The surface of bacterial L-ectoine synthase covered by this antibody is a patch of strands and flanking loops, rich in glutamates and dotted with basic and nonpolar side chains.

Target sequence: MIVRNLEECRKTDRLVKAENGNWDSTRLSLVDDGGNCSFHITRIFEGTETHIHYKHHFEAVYCIEGEGEVETLADGKIWPIKPGDIYILDQHDDHLLRAKKTLHLACVFTPGLSGKEVHREDGSYAPAE

Starting antibody Fv: VH: QVQLQESGPGLVKPSETLSLTCTVSGFSEDFYFLHWVRQAPGKGLEWLGVINYDGKEKYNTPFTSRLTISVDTSKNQFSLKLSSVTAADTAVYYCARGFFTSGEHWGQGTLVTVSS VL: EIVLTQSPDFQSVTPKEKVTITCRASQSVDIWLHWYQQKPDQSPKLLIKHVSLLHSGIPSRFSGSGSGTDFTLTINSLEAEDAATYYCQQNSKGPTTFGQGTKLEIK

All structures and binding outcomes here were computed, not measured. Numbering runs sequentially along each chain; antibody residues are marked heavy or light, and unmarked residues are the target's.

The first mutant carried light Asp30→Ser, and its predicted affinity fell sharply. In CDR-L1, the aspartate had rested against His51 and hydrogen-bonded to it. The mutant could not be placed reliably on the target, so the value of that pairing could only be inferred.

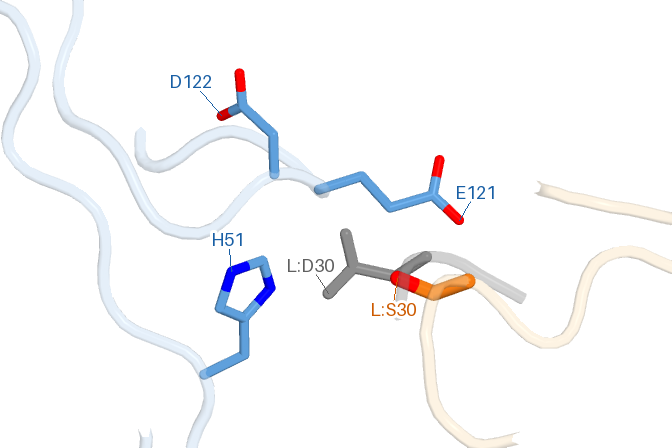
Light Asp30→Ser near His51, Glu121 and Asp122, with the old side chain gray, the new one orange and target residues blue. Throughout, dashed lines are the polar contacts of just the one model drawn; the text goes by what most predictions agree on, which may be fewer bonds.

The model suggested that light Ser28→Gly left affinity about where it was. This CDR-L1 serine's hydrogen bond to Glu121 disappeared, so it seemed dispensable. The starting design was retained.

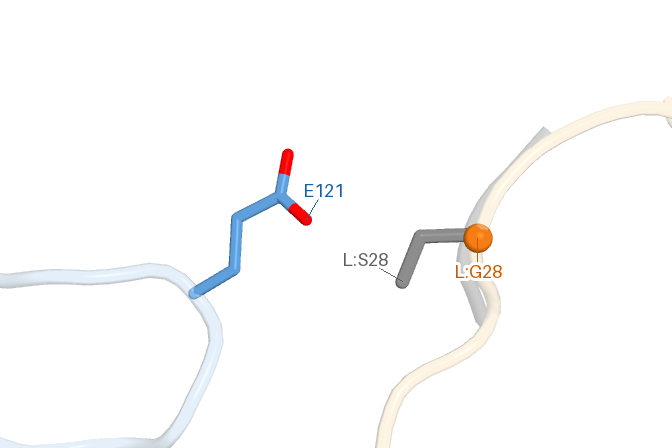
Light Ser28→Gly beside Glu121.

Heavy Glu29→Ser + heavy Phe33→Leu + light Asp30→Ser + light Trp32→Phe was predicted to reduce affinity relative to the starting design. CDR-H1 lost its salt bridge to Lys100, and light Ser30 only grazed His51. New salt bridges to Glu46 and Glu121 formed elsewhere, perhaps cushioning those losses.

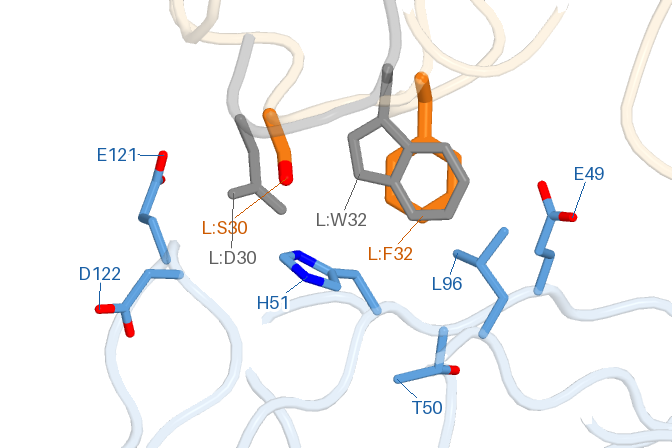
Light Trp32→Phe + light Asp30→Ser with Glu49, His51, Leu96 and Glu121.

According to the prediction, the heavy Phe31→Ile + heavy Phe99→Ile + light Ser28→Pro mutant bound much like the starting design, which stayed in place. Both phenylalanines' packing against Lys100 was lost, as was the hydrogen bond to Glu121. Neighbours may have compensated: heavy Tyr32 met Lys100, and light Lys93 paired with Glu121.

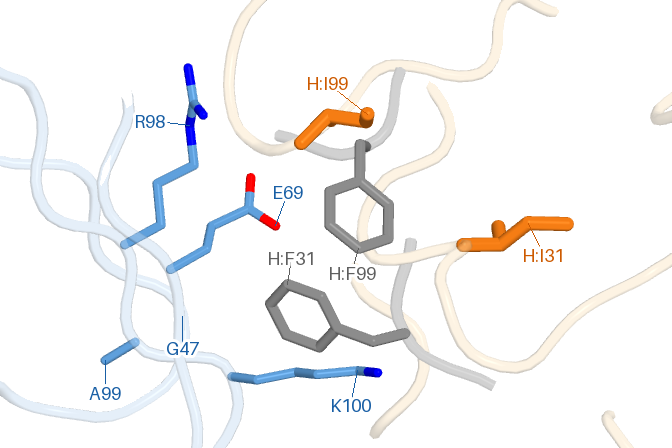
Heavy Phe99→Ile + heavy Phe31→Ile near Gly47, Glu69, Arg98 and Lys100.

Light Asp30→Asn greatly weakened modelled binding. No dependable bound arrangement emerged. Asparagine is about the size of aspartate but neutral, which suggests that the contact with His51 relied on the carboxylate.

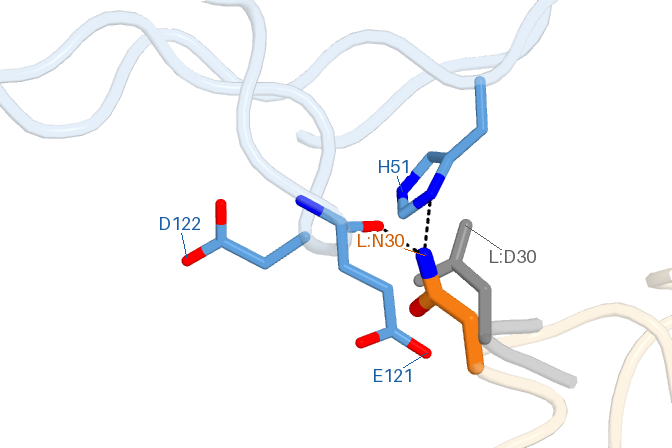
Light Asp30→Asn with His51, Glu121 and Asp122.

The computed outcome of light Trp32→Phe alone was an improvement in binding. The smaller CDR-L1 ring still lay against Glu49, His51 and Leu96, though no longer Thr50, and light His50 gained a hydrogen bond to Glu49. Trimming the ring may have made room for that bond. This mutant became the best design so far.

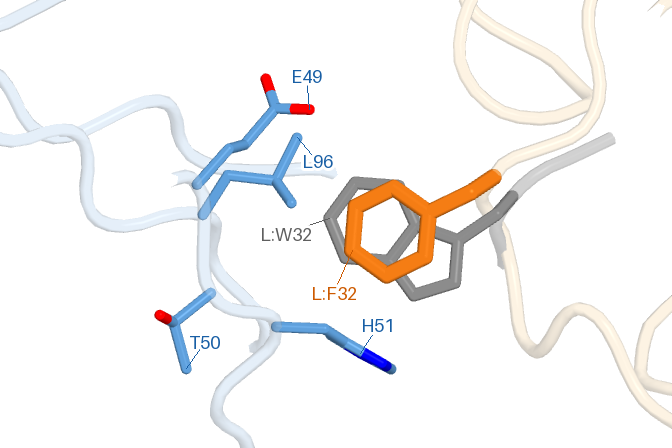
Light Trp32→Phe among Glu49, Thr50, His51 and Leu96.

That design was modified through heavy Asn52→Leu + heavy Phe99→Tyr + light Ser92→Trp, and its predicted affinity rose. In CDR-H3, tyrosine added a hydrogen bond to Glu69, where phenylalanine had only packed. Two previously idle positions joined the interface: heavy Leu52 touched Glu46, while light Trp92 in CDR-L3 covered Glu19 and Asn20 and made a backbone hydrogen bond to the latter. These gains apparently outweighed losing the Lys100 salt bridge and a hydrogen bond to Glu46. All three mutations were carried forward, their separate contributions unknown.

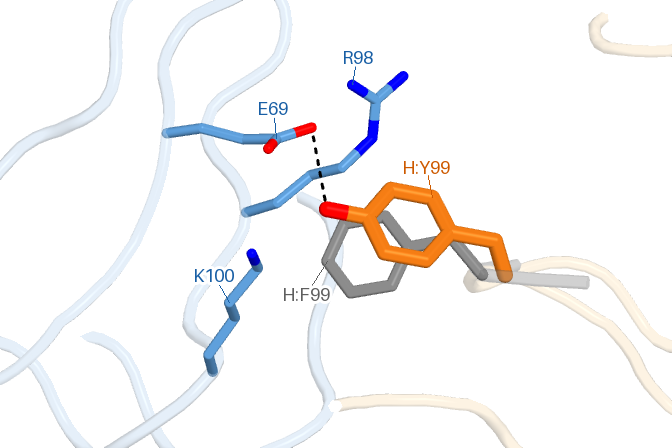
Heavy Phe99→Tyr with Glu69, Arg98 and Lys100.

The model suggested that heavy Tyr99→Arg + heavy Phe100→Gln + light His50→Tyr left affinity lower than in the best design so far. Arginine formed a salt bridge with Glu69 but also approached the positive Arg98. Glutamine kept most of the phenylalanine's contacts, from Gly47 to Glu49 and at Arg98, but offered less nonpolar surface. Either change could have outweighed the new hydrogen bond from light Tyr50 to Arg98.

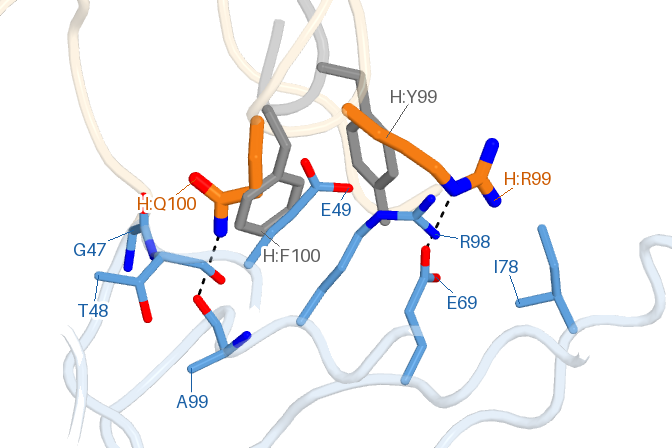
Heavy Phe100→Gln + heavy Tyr99→Arg near Gly47, Thr48, Glu49, Glu69 and Arg98.

Compared with the best design so far, heavy Phe31→Lys + heavy Tyr99→Trp + light Asp30→Pro was predicted to reduce affinity severely. The lysine lost the ring's contact with Lys100, tryptophan gave up the Glu69 hydrogen bond, and proline touched Glu121 instead of His51. The last loss echoed the earlier single mutants, although any of the three could have contributed.

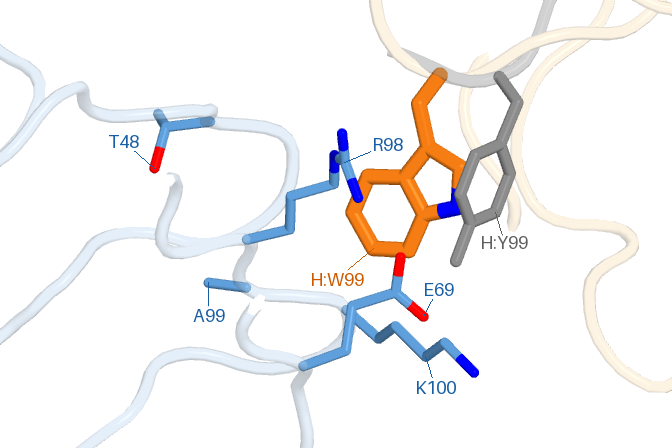
Heavy Tyr99→Trp beside Glu69, Arg98, Ala99 and Lys100.

According to the prediction, the light Trp92→Tyr mutant bound about as well as the best design so far. Tyrosine no longer covered Glu19 but preserved the packing and backbone hydrogen bond at Asn20, suggesting that either ring would serve. Tryptophan was kept.

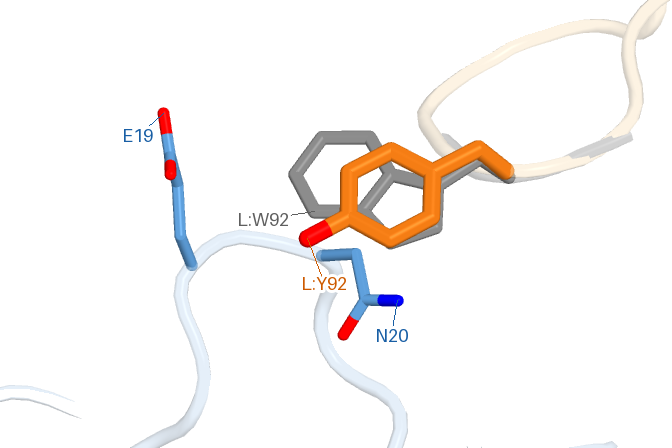
Light Trp92→Tyr with Glu19 and Asn20.

Light Asp30→Ser, now applied to the best design so far, again greatly weakened predicted binding. Serine hydrogen-bonded to the backbone of Glu121 rather than to His51, and heavy Lys56 lost its salt bridge to Glu46. A bond to another partner seemed no substitute for the aspartate's hold on His51.

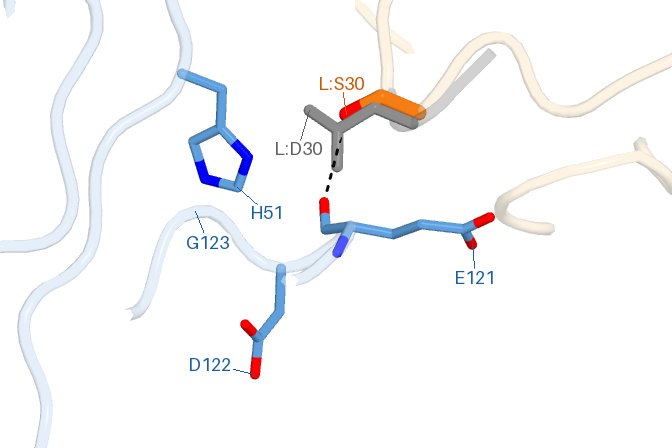
Light Asp30→Ser near His51, Glu121, Asp122 and Gly123.

For heavy Phe33→Gln + heavy Leu52→His + light Lys93→Asn, the computed outcome was a loss of affinity. Glutamine exchanged packing at Gly47 for a hydrogen bond to its backbone, and histidine touched Gly47 rather than Glu46. Asparagine stayed against Asn20 but lacked the lysine's salt bridge to Glu19, a plausible cost on this acidic surface.

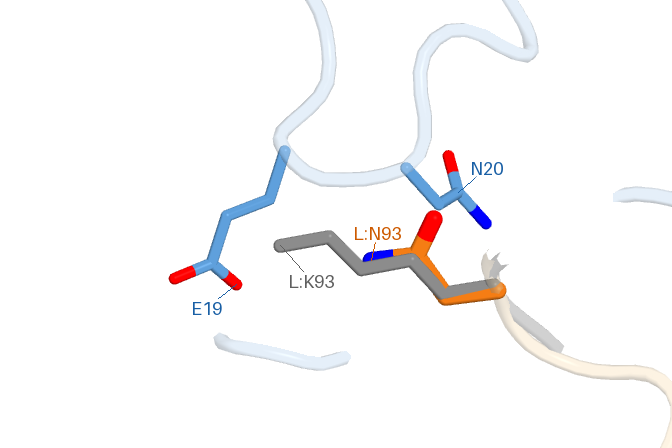
Light Lys93→Asn beside Glu19 and Asn20.

The antibody was next altered through heavy Asp54→Ser + heavy Ser102→Ala + heavy Gly103→Ile + light Leu53→Lys, and its expected affinity rose. In CDR-H2, the aspartate had sat near the similarly charged Glu46, whereas serine hydrogen-bonded to it. In CDR-L2, lysine formed a salt bridge with Glu71, where leucine had by then made no lasting contact. Heavy Thr101 also gained a hydrogen bond to Glu49. Better charge matching is a likely explanation, though the two CDR-H3 mutations, without stable contacts of their own, may have acted indirectly. All four were carried forward.

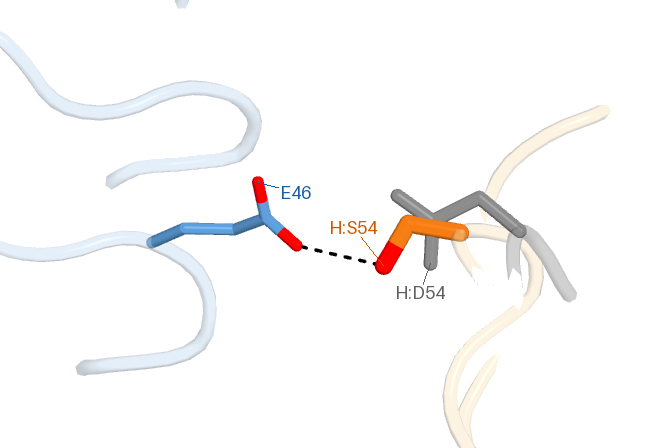
Heavy Asp54→Ser next to Glu46.

Heavy Phe31→Tyr + heavy Tyr99→Glu + light Ser28→Phe + light Asp30→Tyr weakened modelled binding relative to that design. Heavy Tyr31 and light Phe28 kept their predecessors' partners, Lys100 and Glu121. However, heavy Glu99 lost contact with Glu69, possibly through repulsion, and light Tyr30 left His51 for Glu121.

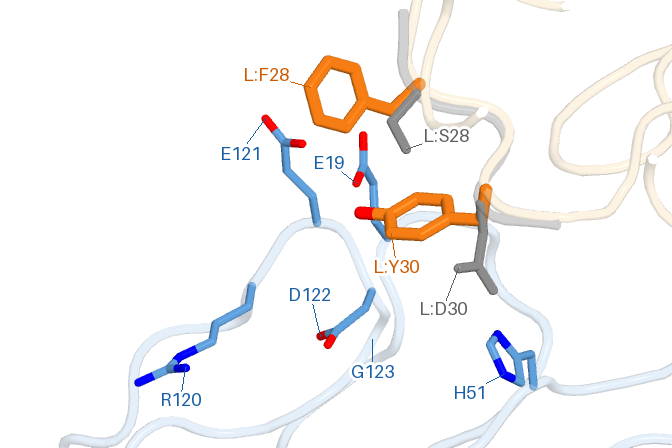
Light Asp30→Tyr + light Ser28→Phe near His51, Arg120, Glu121 and Asp122.

The best design overall combined heavy Asn52→Leu + Asp54→Ser + Phe99→Tyr + Ser102→Ala + Gly103→Ile with light Trp32→Phe + Leu53→Lys + Ser92→Trp. It was predicted to bind far better than the starting antibody, with a confidently modelled interface.

Final sequence: VH: QVQLQESGPGLVKPSETLSLTCTVSGFSEDFYFLHWVRQAPGKGLEWLGVILYSGKEKYNTPFTSRLTISVDTSKNQFSLKLSSVTAADTAVYYCARGYFTAIEHWGQGTLVTVSS VL: EIVLTQSPDFQSVTPKEKVTITCRASQSVDIFLHWYQQKPDQSPKLLIKHVSKLHSGIPSRFSGSGSGTDFTLTINSLEAEDAATYYCQQNWKGPTTFGQGTKLEIK

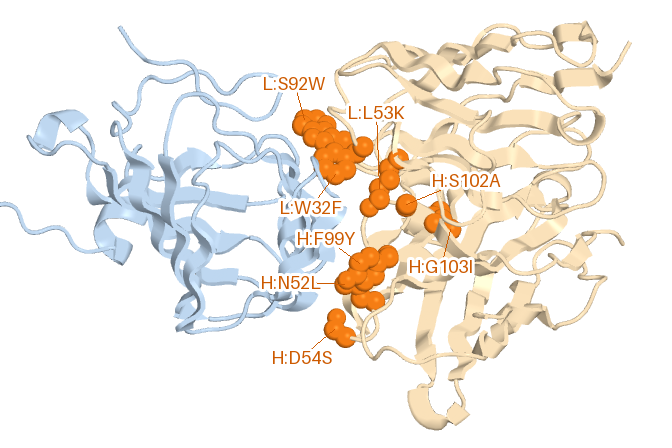
The final complex, with the target pale blue, the antibody pale orange and side chains that differ from the start as orange spheres.

Against this target, the predictions most clearly favored aspartate at light 30, facing His51: every mutant that replaced it fared worse. At the centre they favored phenylalanine over tryptophan at light 32, against Glu49, His51 and Leu96, with light His50 and heavy Thr101 hydrogen-bonding to Glu49.

Other preferences rested largely on combined mutations and were less certain. They included phenylalanine at heavy 100 across the strands, tyrosine at heavy 99 for Glu69, and tryptophan or tyrosine at light 92 against Asn20. The outlying glutamates suited a neutral hydrogen-bond donor at heavy 54 for Glu46, and lysines at light 53 and light 93 for Glu71 and Glu19. Light 28 appeared tolerant of change. The predictions argued against giving up the His51 pairing and, more tentatively, against placing acidic side chains beside Glu46 or Glu69, or an arginine close to Arg98.